# Antibody replacements at the surface of an HTH lacI-type protein

The target is an HTH lacI-type domain-containing protein, possibly a single domain of it: MSWFRLGKKRSSFGRLLDEEGVTQEEVAKASNVGHTTISKLCNDDTYTVKYSTGEKIKKGLKKLGYDKNVDKYLGM

The starting binder is an antibody Fv: VH: QVQLVQSGAEVKKPGASVKVSCKASGYTFTFHKIHWVRQAPGQGLEWVGWITLYGGTTFYAQKFRGRVTMTRDTSISTAYMELSRLRSDDTAVYYCARLPSLLFSLSNDNAPWGRGTLVTVSS VL: QAVLTQPPSVSGAPGQRVTISCTGSSSNIGGLKDVHWYQQLPGTAPKLLIYENNKAHSGVPDRFSGSKSGTSASLAITGLQAEDEADYYCQSSVGRKGAIVFGGGTQLTVL

The predicted pose of the binder on its target:
């Protein structure tokens, strides 16, 4: 499911952000989740987060105005 | 529900700049992207670019890069589009709009467009 | 700038069925991008009619329908009525970064 782009391997979550033009920094900041965690989610299809981290990311996306269910992209 | 309320019509000379505003009305300015789309008289729709509210990130259509600047002021729920070095072929109605996206659900949304701002560029 | 191709005009009599085509390429419609349709009545802003290929937006009569196949999409209007006389635009995304492309527009005349 990863998409290779600009020399980077992308997960389905990374591709979703790329398609929408949302930066990993925006997500990390809005969700109060470390840049490393967001980067792993965006570059590794097998990487999943703990439930609590996934909830933080969903809240961050809502702050950014994104309210669609993204659970499948987070491995939830 | 959200309404997008745009600033009034403008008449400009070639070489000038214009700044159009788009105020979200109804409830909180929560949408991630505001798109700008223009329509010359008798012509079709042409996408200009988008801006995110939270981060102020912008992306412009290639045709407008170097002449367009999009900004926002979250304290008054307002997005702006500024177009510089105006030419007669920039005469158009400029719309702000929320368009469908992969991350934004339309089931609870009226997908608002502003009524448009006519910008006339004439010598 | 990339363009989706639509017929410039179509016409139909009241009660008839008309279709409006929207032809793209592998970089937009053929690249698994959704197609959306807008109605623009004279003197007004466009309104979303069909989103995500075939979903009717709130308040849109069921005589409007959309479909997508390959690099093309189609808007169908059955039971044509005088108030359907308008311009119709398809819209998709292209490439990345949420870039948008519109079709050239189709003027529907109700005879």
């Amino acid at each position: 499911m990863s998409w290779f782009r600009l020399g980077k391997k992308r997960s389905s979550f990374g591709r979703l952000l790329d398609e929408e033009g949302v930066t990993q920094e925006e997500v990390a900041k809005a969700s109060n989740v470390g840049h490393t965690t967001i980067s792993k989610l965006c570059n590794d299809d097998t990487y999943t987060v703990k439930y609590s981290t996934g909830e933080k990311i969903k809240k961050g996306l809502k702050k950014l105005g994104y309210d669609k269910n993204v659970d499948k992209y987070l491995g939830m | 529900q959200v309404q997008l309320v745009q600033s009034g019509a403008e008449v400009k000379k070639p070489g000038a700049s214009v700044k159009v505003s788009c105020k979200a009305s109804g409830y909180t300015f929560t949408f991630h992207k505001i798109h700008w789309v223009r329509q010359a008289p008798g012509q079709g729709l042409e996408w200009v670019g988008w801006i995110t509210l939270y981060g102020g990130t912008t992306f412009y259509a290639q045709k407008f890069r170097g002449r367009v600047t999009m900004t926002r002021d979250t304290s008054i729920s307002t997005a702006y589009m500024e177009l510089s070095r105006l030419r007669s072929d920039d005469t158009a109605v400029y719309y702000c709009a929320r368009l469908p996206s992969l991350l934004f659900s339309l089931s609870n949304d009226n997908a608002p467009w502003g009524r448009g701002t006519l910008v006339t560029v004439s010598s | 700038q990339a363009v989706l191709t639509q017929p410039p005009s179509v016409s139909g009599a009241p009660g008839q069925r008309v279709t409006i085509s929207c032809t793209g390429s592998s970089s937009n419609i053929g690249g698994l991008k959704d197609v959306h349709w807008y109605q623009q009545l004279p003197g007004t802003a466009p309104k979303l009619l069909i989103y995500e290929n075939n979903k009717a937006h709130s308040g849109v009569p069921d005589r409007f329908s959309g479909s997508k196949s390959g690099t093309s999409a189609s808007l169908a209007i059955t039971g044509l009525q005088a108030e359907d006389e308008a311009d119709y635009y398809c819209q998709s995304s292209v490439g990345r970064k949420g870039a948008i492309v519109f079709g050239g527009g189709t003027q529907l005349t109700v005879l």

HC and LC mark the binder's heavy and light chains, and numbering is sequential along each chain shown. All structures and binding changes here are computational predictions, unconfirmed by experiment.

The site includes an acidic helix end bearing target D18, E19 and E20, a helical stretch around E26, and a loop containing G65 through K68. At the start, HC K33 forms a salt bridge with target E20, LC K33 with E19, and LC E52 with K68. HC L102 and L103 rest against target L16, while HC T52 and T57 hydrogen-bond to target E26.

## HC F31L and HC H32P

What is the expected binding outcome of HC F31L with HC H32P, both in CDR-H1?

Result: Probably improved binding, and this mutant becomes the running best. HC F31 only grazes target L64, while HC H32 sits against G65. Both new residues lightly brush L64 and G65, and LC R96 gains a salt bridge with target D18. Proline may favor a useful loop shape, but neither replacement can be credited alone.

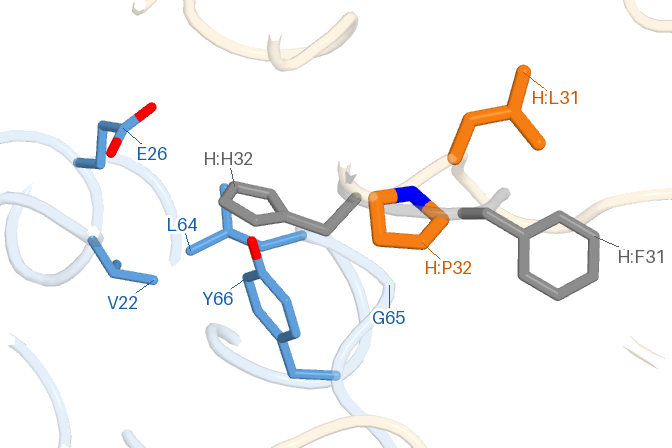
HC F31L and H32P near target L64, G65 and Y66, with old side chains gray, new ones orange and target residues blue. Throughout, dashed lines are the polar contacts of just the one model drawn; a bond that most other predictions lack is treated as absent in the text.

## HC K33L

Does HC K33L, in CDR-H1, improve complementarity with the target?

Result: No, predicted binding worsens sharply. Lysine pairs with target E20 and hydrogen-bonds to its backbone and to Y66. The leucine mutant cannot be placed reliably on the target, plausibly because a hydrocarbon side chain supplies neither charge nor hydrogen bonds.

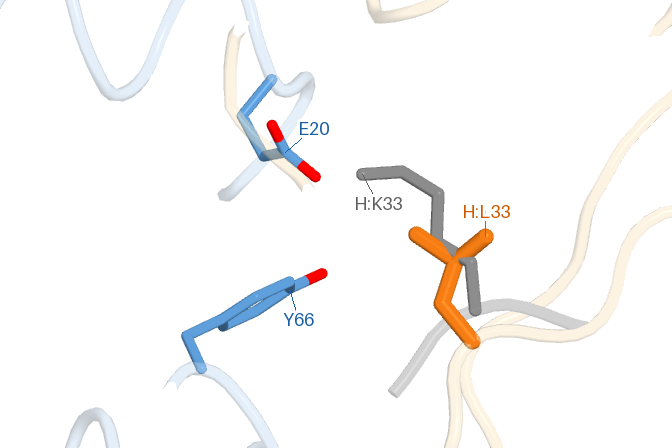
HC K33L laid onto the earlier pose, beside target E20 and Y66.

## HC T30N

If we introduce HC T30N in CDR-H1, should we expect the binder to improve?

Result: No, expect no meaningful change, so threonine stays. Both small polar residues merely skim target K62, K63 and G65. The hydrogen bond from HC T52 to target E26 disappears without evident cost.

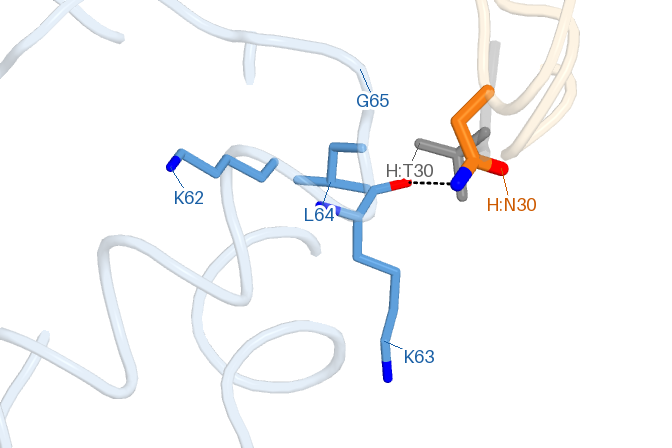
HC T30N beside target K62, K63, L64 and G65.

## HC L102R and LC R96K

Is predicted binding lost with HC L102R in CDR-H3 and LC R96K in CDR-L3?

Result: No, it is predicted to be roughly preserved, and the running best stands. Like leucine, HC R102 lies against target L16 and bonds to E20 through its backbone, but packing against E19 becomes a salt bridge. LC K96 retains the salt bridge to target D18, while HC T52 loses its E26 bond. The extra charge pair brings no net advantage in this combination.

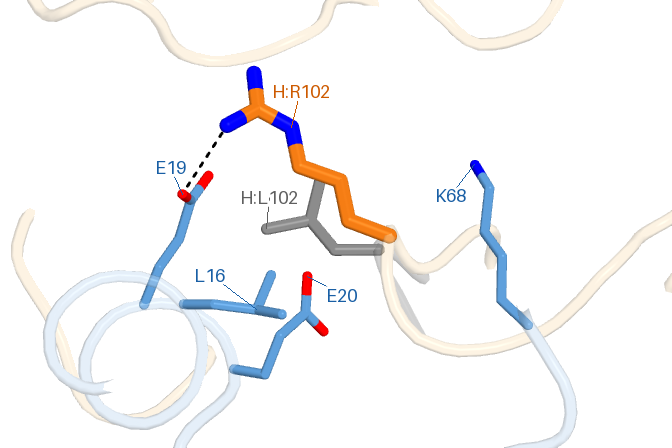
HC L102R with target L16, E19, E20 and K68.

## HC T52S and HC L103G

What is the expected binding outcome of HC T52S in CDR-H2 with HC L103G in CDR-H3?

Result: Probably unchanged binding, and neither is kept. HC L103 nestles against target L16, E20 and Y66, its backbone bonding to E20, D67 and K68. Glycine only brushes L16 and K68. HC S52 lacks threonine's bond to target E26, and HC S105 loses its backbone bond to D67. HC Y54 gains a bond to the target A30 backbone, but the contacts do not explain why so much loss is tolerated.

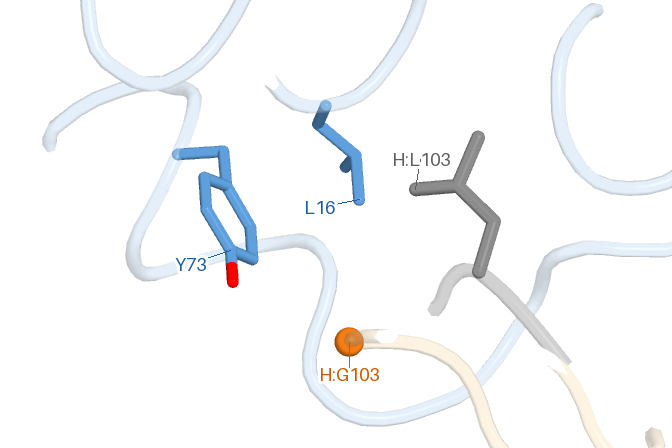
HC L103G near target L16 and Y73, with the old binder laid onto the new pose.

## HC P32D and HC L103N

Do HC P32D and HC L103N improve complementarity at the interface?

Result: No, modelled binding is far worse. Proline's light touch on target L64 and G65 and leucine's close fit give way to an uncertain binding arrangement. Aspartate may be unwelcome near an acidic surface, or asparagine may suit the leucine's partly nonpolar surroundings poorly. Their effects cannot be separated.

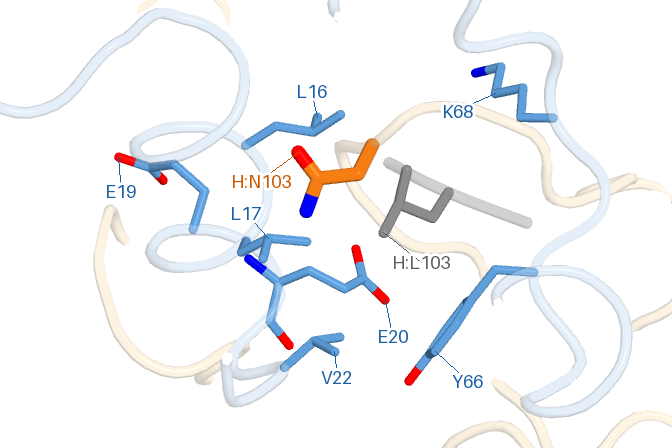
HC L103N laid onto the earlier pose, among target L16, E20, Y66 and K68.

## HC P32Y

If we introduce HC P32Y, should we expect the binder to improve?

Result: No, expect a decline. Tyrosine presses against target L64 and G65, which proline hardly reaches, and HC T52 loses its bond to target E26. Proline's effect on loop shape may matter more than closer contact here.

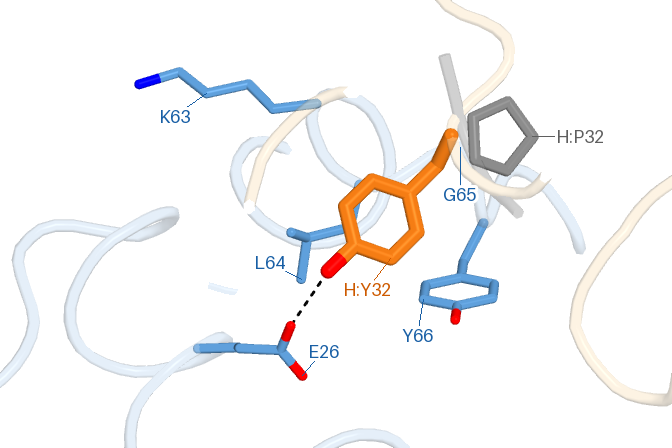
HC P32Y with target E26, L64, G65 and Y66.

## HC K33R

Is predicted binding lost with HC K33R?

Result: No, a gain is predicted, and arginine joins the running best. It keeps lysine's hydrogen bonds to target Y66 and the E20 backbone and adds one to the G21 backbone, although the E20 salt bridge goes. Its broad guanidinium group can donate hydrogen bonds in several directions, which probably suits these neighboring carbonyls.

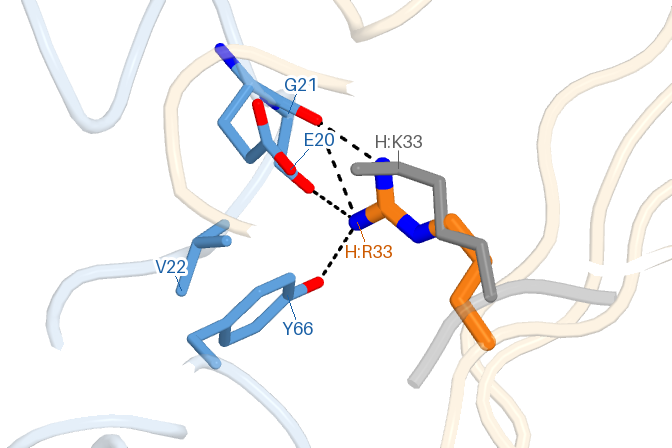
HC K33R beside target E20, G21, V22 and Y66.

## HC L102S and HC L103G

What is the expected binding outcome of HC L102S with HC L103G?

Result: Probably greatly diminished binding. Together the leucines cover target L16, E19, E20 and Y66, and without them no dependable pose emerges. Earlier mutants tolerate replacing either, so the loop may need at least one large side chain here, though those mutants also differ elsewhere.

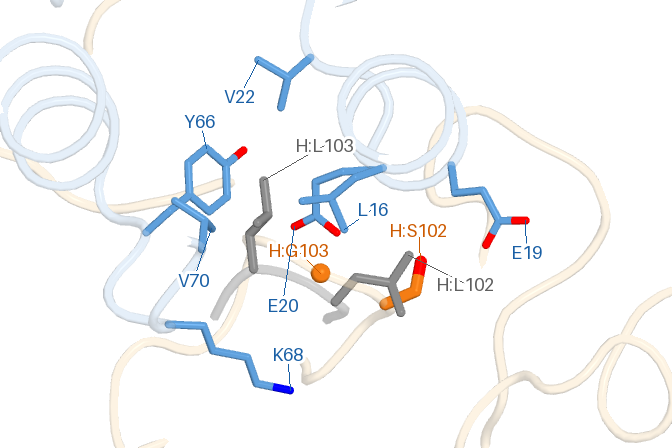
HC L102S and L103G laid onto the earlier pose, near target L16, E19, E20 and Y66.

## HC R98N

Does HC R98N, at the base of CDR-H3, improve complementarity with the target?

Result: No, predicted binding worsens. Arginine hydrogen-bonds to the target G65 backbone, whereas asparagine, presumably too short, makes no lasting contact. HC P32 settles against target G65 and Y66, but HC T30 loses its packing with G65, HC L31 its backbone bond with K63, and HC T52 its bond with E26.

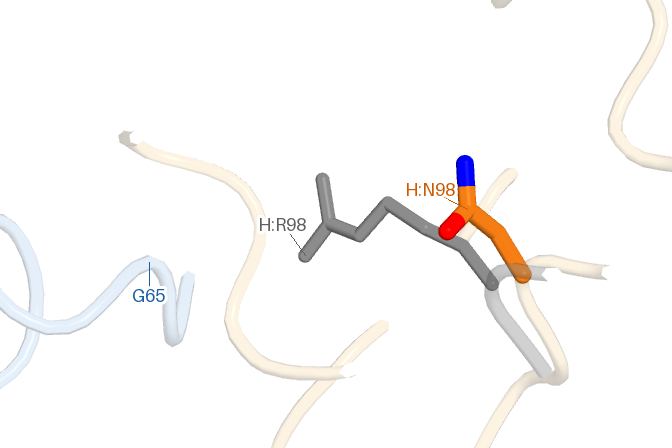
HC R98N and target G65.

## HC G55S

If we introduce HC G55S in CDR-H2, should we expect the binder to improve?

Result: Yes, improvement is expected, and serine enters the running best. Glycine has no consistent contact, while serine lies against target E26 and hydrogen-bonds to it. HC T52 gives up its own E26 bond, and the HC L102 backbone gains one to target K68. A small hydroxyl side chain seems well placed to meet the carboxylate.

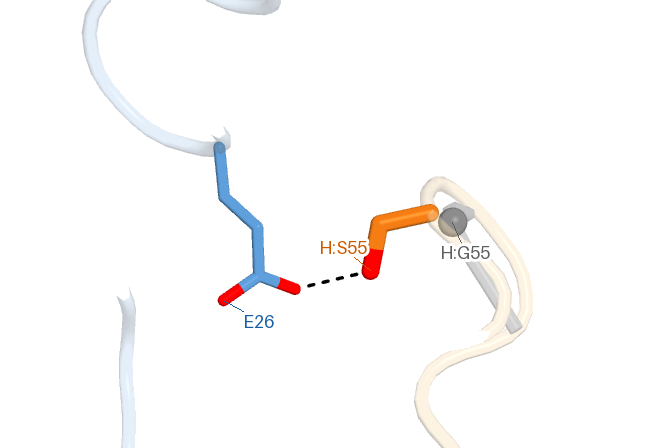
HC G55S and target E26.

## HC R33Y

Is predicted binding lost with HC R33Y?

Result: Yes, computed binding declines steeply. Tyrosine leans on target Y66 but makes none of arginine's hydrogen bonds to E20, G21 and Y66. Bonds from HC L31, R98 and L102 to target K63, G65 and K68, respectively, also vanish, despite added packing by HC P32 and L102. As with leucine, the likely problem is the missing positively charged hydrogen-bond donor.

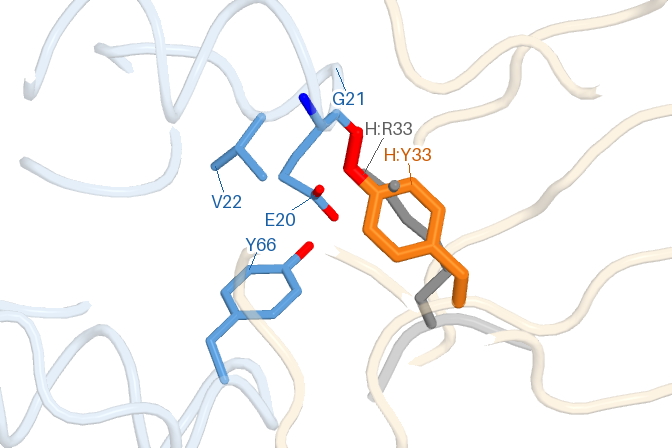
HC R33Y beside target E20, G21, V22 and Y66.

## LC K33R

What is the expected binding outcome of LC K33R, in CDR-L1?

Result: Probably diminished binding. Lysine and arginine both form a salt bridge with target E19, and HC T57 gains packing against target E26. These contacts leave the decline unexplained.

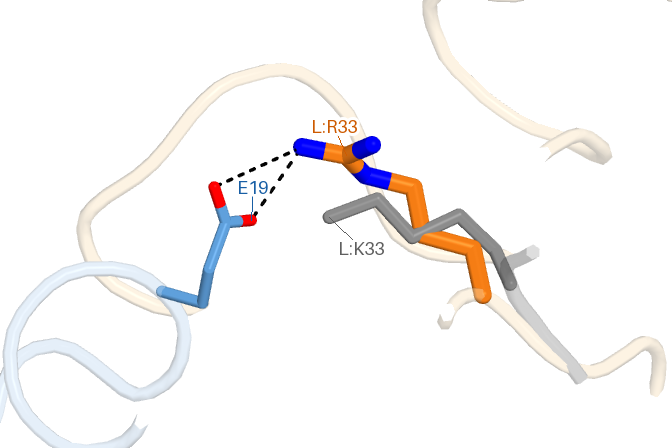
LC K33R and target E19.

## HC R98H and HC L103I

Do HC R98H and HC L103I improve complementarity at the interface?

Result: No, binding is predicted to worsen. Histidine loses arginine's bond to target G65, and HC L31 loses its bond to K63. Isoleucine preserves leucine's packing and backbone bond to target K68, but not the bonds to E20 and D67. The resemblance to HC R98N suggests that losing arginine contributes, though isoleucine may too.

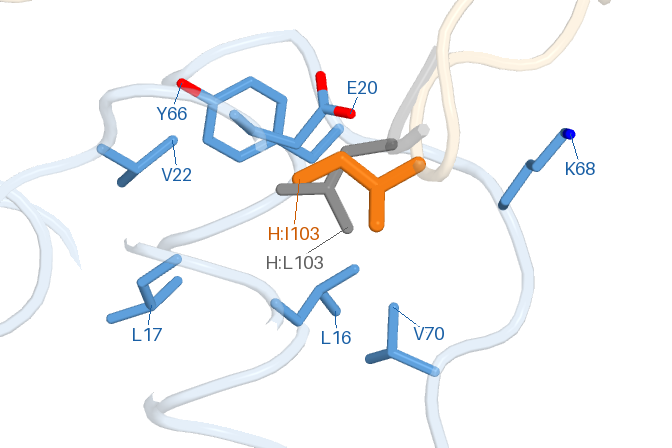
HC L103I among target L16, E20, Y66 and K68.

## HC L31D

If we introduce HC L31D, should we expect the binder to improve?

Result: No, expect a large decline. Leucine's backbone bonds to that of target K63, whereas aspartate only grazes L64. HC Y54 loses its packing with target A30 and HC R98 its bond to G65, although LC D34 gains a salt bridge with K68. A negative charge near the carbonyls at a helix end may unsettle the fit.

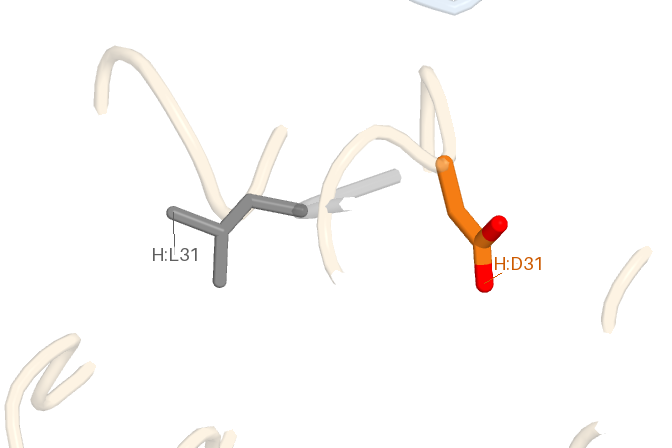
HC L31D, with the old binder laid onto the new pose.

## The final design and what the target favors

The best design overall carries HC F31L, H32P, K33R and G55S and is predicted to bind far better than the start, with a confidently modelled interface: VH: QVQLVQSGAEVKKPGASVKVSCKASGYTFTLPRIHWVRQAPGQGLEWVGWITLYSGTTFYAQKFRGRVTMTRDTSISTAYMELSRLRSDDTAVYYCARLPSLLFSLSNDNAPWGRGTLVTVSS VL: QAVLTQPPSVSGAPGQRVTISCTGSSSNIGGLKDVHWYQQLPGTAPKLLIYENNKAHSGVPDRFSGSKSGTSASLAITGLQAEDEADYYCQSSVGRKGAIVFGGGTQLTVL

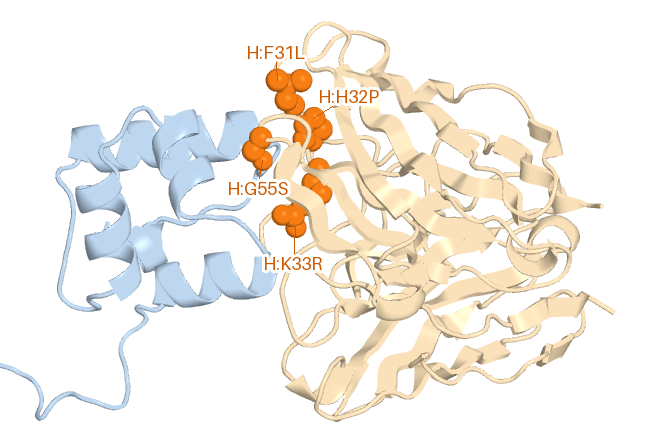
The final complex, with the target pale blue, the binder pale orange and side chains that differ from the start as orange spheres.

The predictions favor long, positively charged hydrogen-bond donors: HC R33 for target E20, G21 and Y66, and HC R98 for the G65 backbone. At LC 33, facing target E19, they prefer lysine. Small hydroxyl residues, HC S55 and T57, suit target E26, while LC E52 complements K68.

They also favor HC L31 and P32 as a pair, and apparently some bulk at HC 102 and 103, where leucines cover target L16 and the loop backbone bonds to E20, D67 and K68. HC W50 and Y54 provide aromatic packing, though no alternatives are tested.

The predictions argue against leucine or tyrosine at HC 33, aspartate at HC 31, tyrosine at HC 32, shortening HC R98, and shrinking HC L102 and L103 together.